# Mutating a minibinder against a DUF2914 domain-containing protein

The target, from a Chloroflexota bacterium, had the sequence: MTMVKQNLYRRLTFTSILMLTAACMPAIERAEALPTASTPTTTEPVCQPSPILESPNSFPEIQAAMHSEGEIWALLFFGEAHANKDLKIVWRIAAPEPGTEVGFQAQNKEGMILQPIWGPTFHPESTWERPGMEWGTGFNFPEPGCWRITAKLGETEGEISLDVSDP

The 89-residue starting binder was: SAEEKAEKKYRKNLKKFLKSIHGEIEDWVDDYKAEGGSANDPDEKVEDYTEKLYKKAIKAFKKEGFDLTKKYLKKLRKILDDYMWWAKD

Here is the predicted structure of the unmutated complex.
Amino acid sequence: MTMVKQNLYRRLTFTSILMLTAACMPAIERAEALPTASTPTTTEPVCQPSPILESPNSFPEIQAAMHSEGEIWALLFFGEAHANKDLKIVWRIAAPEPGTEVGFQAQNKEGMILQPIWGPTFHPESTWERPGMEWGTGFNFPEPGCWRITAKLGETEGEISLDVSDP
Amino acid sequence: SAEEKAEKKYRKNLKKFLKSIHGEIEDWVDDYKAEGGSANDPDEKVEDYTEKLYKKAIKAFKKEGFDLTKKYLKKLRKILDDYMWWAKD
Repeated sequence: MTMVKQNLYRRLTFTSILMLTAACMPAIERAEALPTASTPTTTEPVCQPSPILESPNSFPEIQAAMHSEGEIWALLFFGEAHANKDLKIVWRIAAPEPGTEVGFQAQNKEGMILQPIWGPTFHPESTWERPGMEWGTGFNFPEPGCWRITAKLGETEGEISLDVSDP
Repeated sequence: SAEEKAEKKYRKNLKKFLKSIHGEIEDWVDDYKAEGGSANDPDEKVEDYTEKLYKKAIKAFKKEGFDLTKKYLKKLRKILDDYMWWAKD
């Protein structure tokens, strides 16, 4: 059995920043809605879901955006991502240097952080043609919206983004 | 091309088949695990069940009018093996 140690990354809290304008000059004594003062939209990233590729195996596949050398793929096993529904994600991680610690973490725009509900489970014998070592994970997203999932094996790291639908 | 059309039809039929039996497979896996089956080890019971799925899939493809040539039979076997590996996670 291959020993795999999870490495959990807790932090990259993206804090919403409140804009403070008492902005509008002397005309502000009226009870008006000043549009620029209360709008948080420019301080939060827009979700850009990862492109989904149709695979030869008839499951959606996503190539991760890499933060290091290496290559990471995710396969959505039997599902589209829906809030409050279990989603199995199968990963391939091709690391230039083999790591001993594998980990996965999801974070949404509001800064909610979660771990897989099960796994990672190493898969020694899969024939999925993407390169690297393979793991299975289960996720359950409590809220819809944009979720970013970071995958790491040693120094090899990348992320995918999912647009999680309502239940 | 004819090859591209056949591949597209194959994938469509495969998705349809897997979607149609996913619940049955989840129930089978639950029972398998409740009886002490291992997620990570080869197991004759899993191989036997996968063989039943393979035969059922061939029937489903035939019912849809898809000609399962030697190439596609090989592809089908491989993906059902992977499917069962992933399902028993």

The site combined target strands carrying Leu75, Phe77, Lys88, Val90 and Glu134 with loops around Asn57–Phe59, Phe78 and Trp118–Trp128. The binder approached it with helix 1, helix 3 and its terminal loop. All structures and binding outcomes here came from computation, not experiment. Each candidate was made from, and compared with, the best design so far, called the template. Mutations always refer to the binder.

## Trp86Arg

Trp86Arg underperformed in silico and gave no reliable binding mode. In the template, this helix 3 tryptophan lay against the target's Phe59, Leu75, Phe77, Val90 and Trp128, and hydrogen-bonded to Glu134 and, through backbone, to Lys88. Arginine could in principle pair with Glu134, but probably could not replace a broad ring in such nonpolar surroundings.

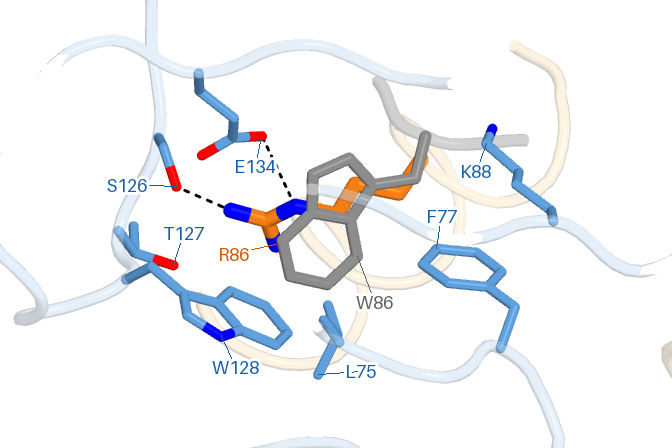
Trp86Arg near the target's Leu75, Phe77, Trp128 and Glu134, with the old side chain gray, the new one orange and target residues blue. Here and below, any dashes link polar atoms that lie close in one sampled model; a bond that most other predictions lack is treated as absent in the text.

## Lys78Tyr and Ala87Leu

Lys78Tyr with Ala87Leu ranked far lower, and the complex could not be modelled with confidence. On helix 3, Lys78 had only grazed the target's Thr127, whereas Ala87 rested on Phe77 and made a backbone hydrogen bond with Lys88. Leucine may have crowded that close approach, although the mutations were not separated.

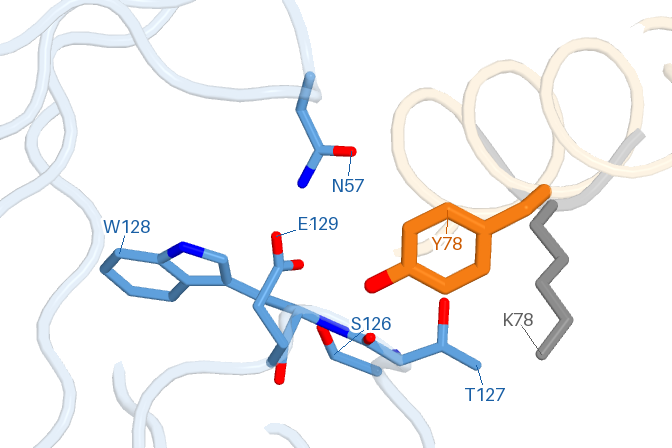
Lys78Tyr, overlaid on the template's pose, near the target's Thr127, Trp128 and Glu129.

## Ile79Met

Ile79Met was predicted to be harmless but brought no clear gain. Isoleucine, on helix 3, had touched the target's Asn57; the longer methionine also reached Phe59, and the binder's Lys78 gained a hydrogen bond to the Thr127 backbone. The template was retained.

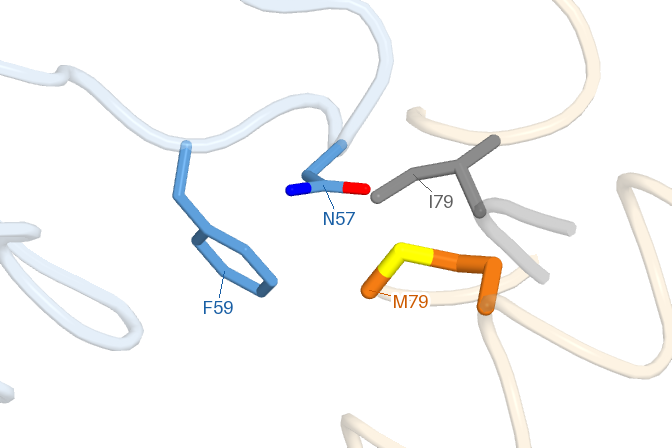
Ile79Met beside the target's Asn57 and Phe59.

## Arg11Thr, Lys15Tyr and Asp89Leu

Predicted binding was much weaker with Arg11Thr, Lys15Tyr and Asp89Leu, and no dependable pose emerged. On helix 1, Arg11 had contacted the target's Pro56 and Ser58, and Lys15 had formed a salt bridge with Glu54. The terminal Asp89 had lain against Trp118 and hydrogen-bonded to His123. Charges were removed at both ends of the interface, so no single loss could be blamed.

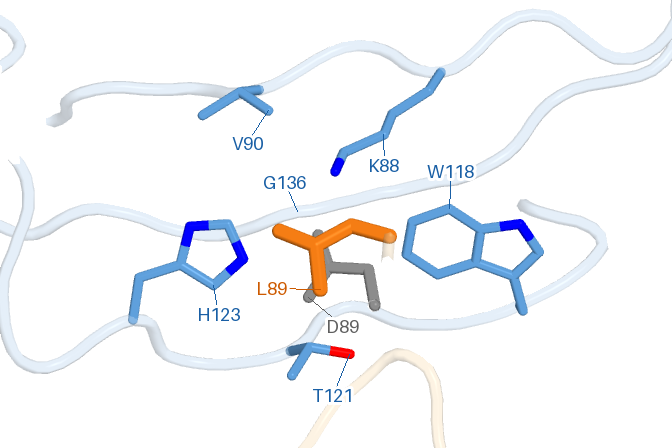
Asp89Leu among the target's Lys88, Trp118 and His123.

## Ile79Gln, Asp82Thr and Trp85Tyr

Ile79Gln, Asp82Thr and Trp85Tyr together outperformed the template in silico by a wide margin and were carried forward. All lay on helix 3. Gln79 exchanged packing on the target's Asn57 for a hydrogen bond to the Pro56 backbone. Thr82 kept a hydrogen bond to Thr127 but gave up aspartate's bonds to the Thr127 and Trp128 backbone. Tyr85 stayed on His123, touching Glu125 instead of Pro124.

Other contacts, including the salt bridge from the binder's Lys15, disappeared, so the gain did not reflect a richer network. Removing a negative charge near a loop flanked by glutamates may have helped, but the credit belonged to the set.

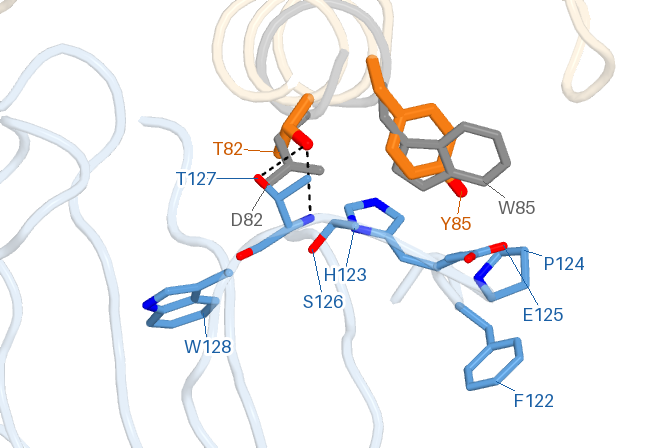
Asp82Thr and Trp85Tyr along the target loop from Phe122 to Trp128.

## Arg11Asn and Leu14Asn

The candidate carrying Arg11Asn and Leu14Asn ranked lower. Asn11 still touched the target's Pro56 but lacked the salt bridge that Arg11 made with Glu54 in this template. Asn14 scarcely reached Ser58, against which leucine had packed. These shorter, neutral side chains probably loosened helix 1's hold on the loop.

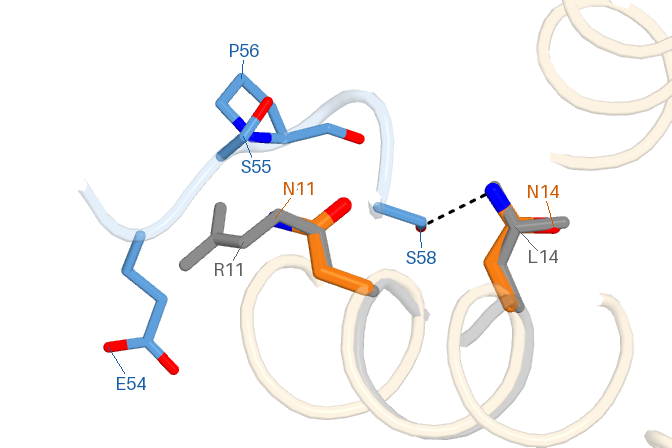
Arg11Asn and Leu14Asn facing the target's Glu54, Pro56 and Ser58.

## Thr82Val and Ala87Lys

Thr82Val with Ala87Lys was predicted to be very harmful, leaving the binder's placement uncertain. Valine resembles threonine in shape but has no hydroxyl to bond with the target's Thr127. Lysine put a long, positive side chain where alanine had sat against Phe77, close to the target's own Lys88. Either could have disrupted the fit.

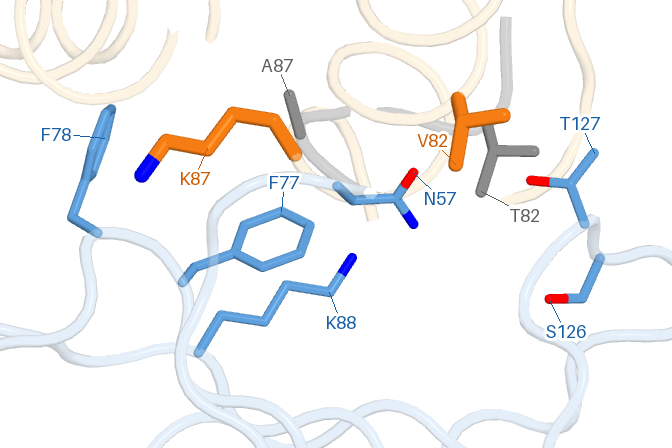
Ala87Lys and Thr82Val with the target's Phe77, Lys88 and Thr127.

## Tyr85Lys and Asp89Lys

Tyr85Lys and Asp89Lys underperformed severely in silico, with no trustworthy pose. Tyr85 had packed against the target's His123 and Glu125, while Asp89 had touched Trp118 and hydrogen-bonded to His123. Losing the ring and reversing the terminal charge near the target's Lys88 plausibly unsettled this end of the interface.

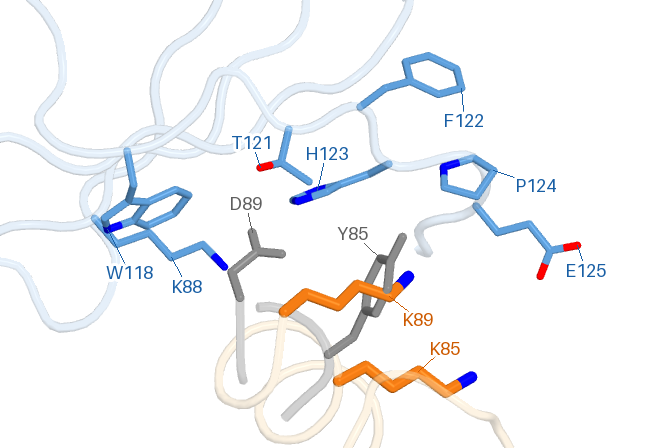
Asp89Lys and Tyr85Lys near the target's Lys88, Trp118, His123 and Glu125.

## Thr82Asp and Tyr85Lys

Thr82Asp with Tyr85Lys gave weaker predicted binding. Asp82 regained a hydrogen bond to the target's Thr127 backbone, and Lys85 bonded to the Glu125 backbone but no longer packed on His123. The added polar contacts apparently did not compensate for lost packing or the restored negative charge. Lys85 was compatible with a defined pose here, which cast suspicion on Asp89Lys in the previous candidate.

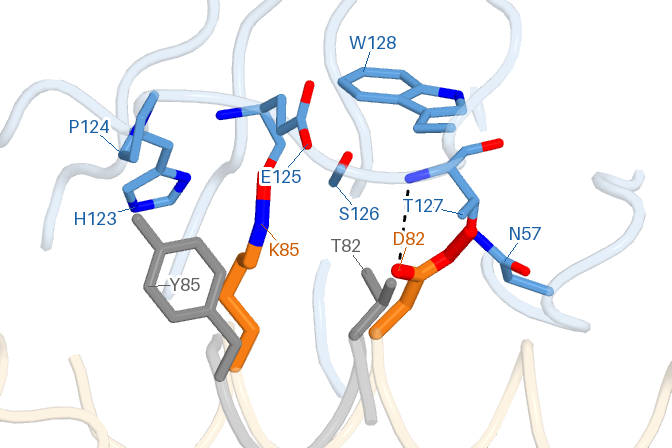
Thr82Asp and Tyr85Lys beside the target's His123, Glu125 and Thr127.

## Tyr85Leu

Tyr85Leu was predicted to be helpful and entered the template. Leucine kept tyrosine's contact with the target's His123 and dropped that with Glu125. Elsewhere in the binder, Asp89 gained a backbone hydrogen bond with the target's Lys88, while Gln79 lost its bond to Pro56. This single mutation suggested that compact, nonpolar packing on His123 sufficed, with no need for an aromatic ring.

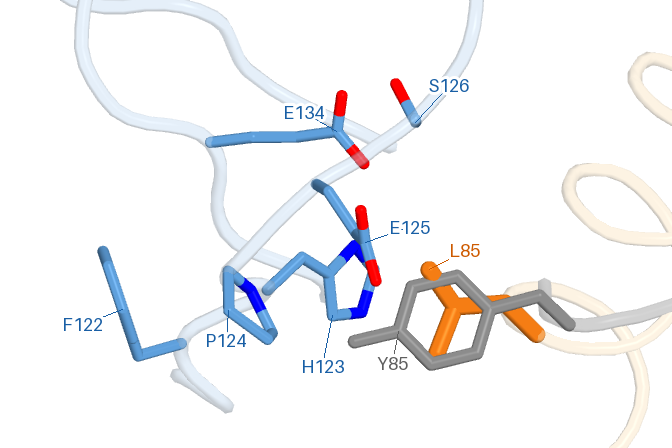
Tyr85Leu against the target's His123, Pro124 and Glu125.

## Tyr83Phe

Tyr83Phe ranked about level with the template and was not adopted. Removing the hydroxyl from this helix 3 residue cost a hydrogen bond to the target's Asn57 backbone, but the ring stayed on Phe59 and Phe77 and added Phe78. Aromatic packing thus seemed to matter more than the hydroxyl.

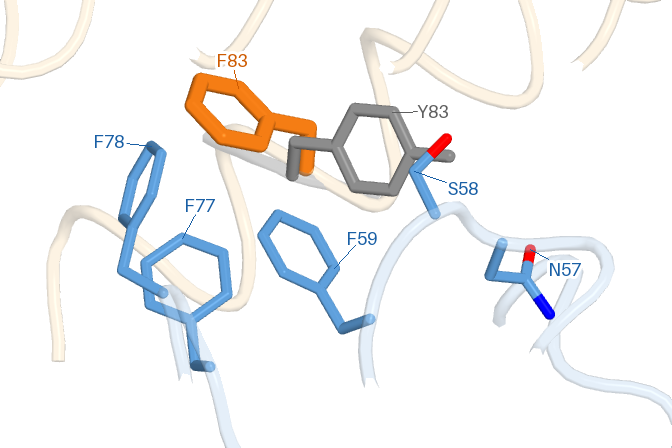
Tyr83Phe among the target's Asn57, Phe59, Phe77 and Phe78.

## His22Phe and Thr82Glu

Combining His22Phe with Thr82Glu made predicted binding far weaker. On helix 1, Phe22 kept histidine's contact with the target's Phe78 and added Phe59. Glu82 extended threonine's hydrogen bonding from Thr127 to Ser126 and the Trp128 backbone, but brought its carboxylate close to the target's Glu134. Repulsion may have outweighed the new bonds, though Phe22 could also have contributed.

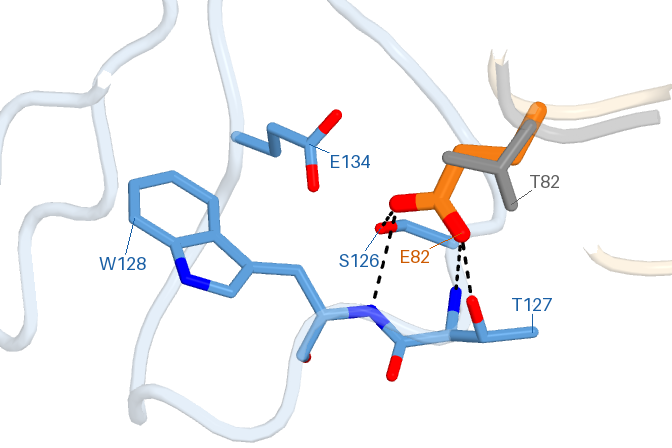
Thr82Glu near the target's Ser126, Thr127, Trp128 and Glu134.

## Lys78Arg and Ala87Leu

Lys78Arg paired with Ala87Leu ranked much lower. Arginine, like lysine, only brushed the target's Thr127, and leucine preserved alanine's contacts with Phe77 and Lys88. However, the binder's Ile25 left the target's Phe78, and Asp89 lost its backbone bond with Lys88. These losses hardly explained so large a drop. Every candidate that enlarged Ala87 had fared badly, suggesting limited room, although each carried a second mutation.

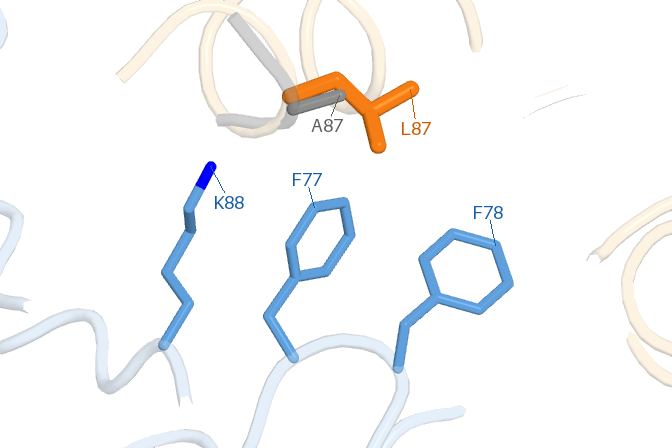
Ala87Leu beside the target's Phe77, Phe78 and Lys88.

## Lys15Phe and Ile25Thr

Lys15Phe and Ile25Thr outperformed the template in silico, and both were kept. Lysine had touched only the target's Ser58, whereas phenylalanine spread across Asn57, Ser58 and Phe59. Thr25, further along helix 1, lost isoleucine's packing on Phe78 and made no persistent contact. Neighbours also shifted: the binder's Lys12 reached Asn57 and His22 reached Phe77, while Leu18 left Phe59. The new ring's broad coverage of the loop was the likelier source of the gain, but it was not tested alone.

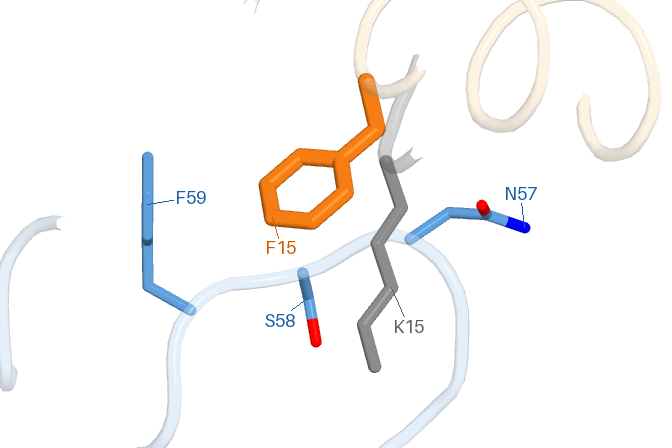
Lys15Phe against the target's Asn57, Ser58 and Phe59.

## Leu85Lys, Trp86Lys and Asp89Arg

Leu85Lys, Trp86Lys and Asp89Arg were predicted to be highly harmful, and no convincing complex formed. They replaced the leucine on the target's His123 and Pro124, the tryptophan in its hydrophobic pocket, and the aspartate beside its Lys88. Three positive side chains probably suited these surfaces poorly, consistent with the earlier result for Trp86Arg.

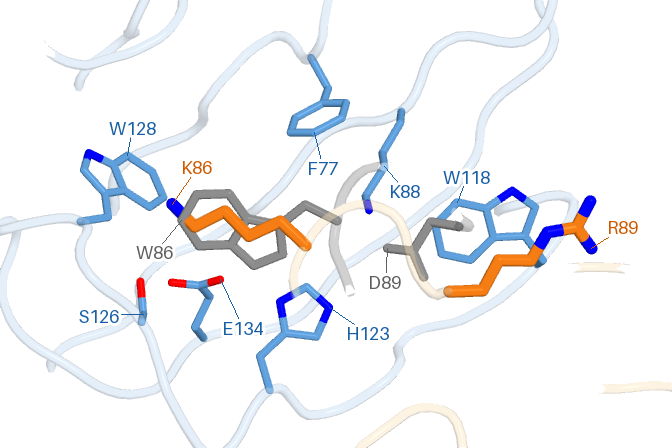
Trp86Lys and Asp89Arg near the target's Phe77, Lys88, Trp118 and Trp128.

## His22Phe and Asp89Met

His22Phe with Asp89Met underperformed markedly in silico. Phe22 contacted the target's Phe77 and Phe78, just as histidine had. Met89 still touched His123 but lost aspartate's hydrogen bond to it, along with the contacts to Lys88 and Trp118. Those losses pointed toward position 89, although Phe22 had now appeared in two poor candidates and could not be cleared.

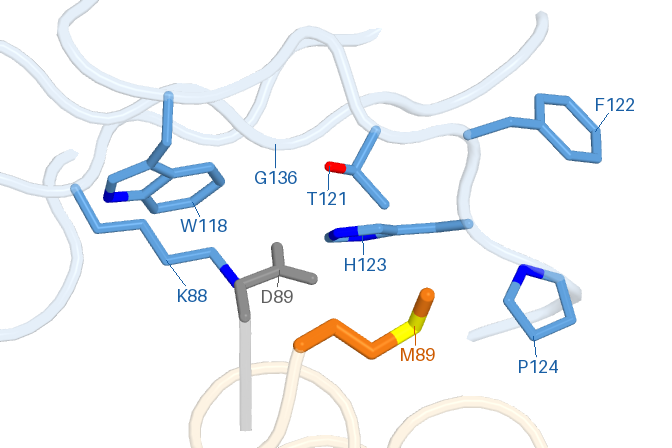
Asp89Met among the target's Lys88, Trp118 and His123.

## The best design and what the target favored

The best design carried Lys15Phe, Ile25Thr, Ile79Gln, Asp82Thr and Trp85Leu. It ranked far higher than the starting binder, with a confidently predicted interface.

Its sequence was: SAEEKAEKKYRKNLFKFLKSIHGETEDWVDDYKAEGGSANDPDEKVEDYTEKLYKKAIKAFKKEGFDLTKKYLKKLRKQLDTYMLWAKD

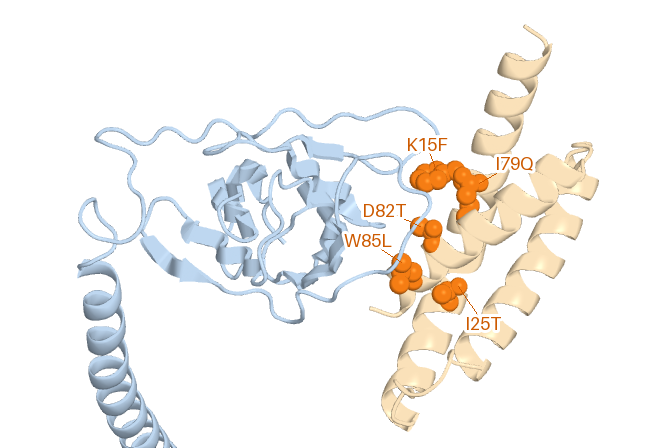
The final complex, with the target pale blue, the binder pale orange and side chains differing from the start as orange spheres.

The predictions favored an interface centred on the end of helix 3. The binder's Trp86 supplied a large ring for the target's Phe59, Leu75, Phe77, Val90 and Trp128, and a hydrogen bond to Glu134. Around it, the preferred residues were a small, neutral hydrogen-bonding threonine at 82 for Thr127, either tyrosine or phenylalanine at 83 for Phe77 and Phe78, leucine at 85 for His123 and Pro124, and alanine at 87 against Phe77. Aspartate at 89 linked Lys88, Trp118 and His123. On helix 1, the favored design placed Phe15 over the target's Asn57–Phe59 loop and kept Arg11, Leu14 and His22.

The predictions argued against positive charge at binder positions 85, 86 and 89, nonpolar replacements for Asp89, bulk at 87 and a carboxylate at 82. Apart from Trp86Arg, these warnings rested on combined mutations and were correspondingly less certain. Extra hydrogen bonds alone were a poor guide to predicted binding at this site.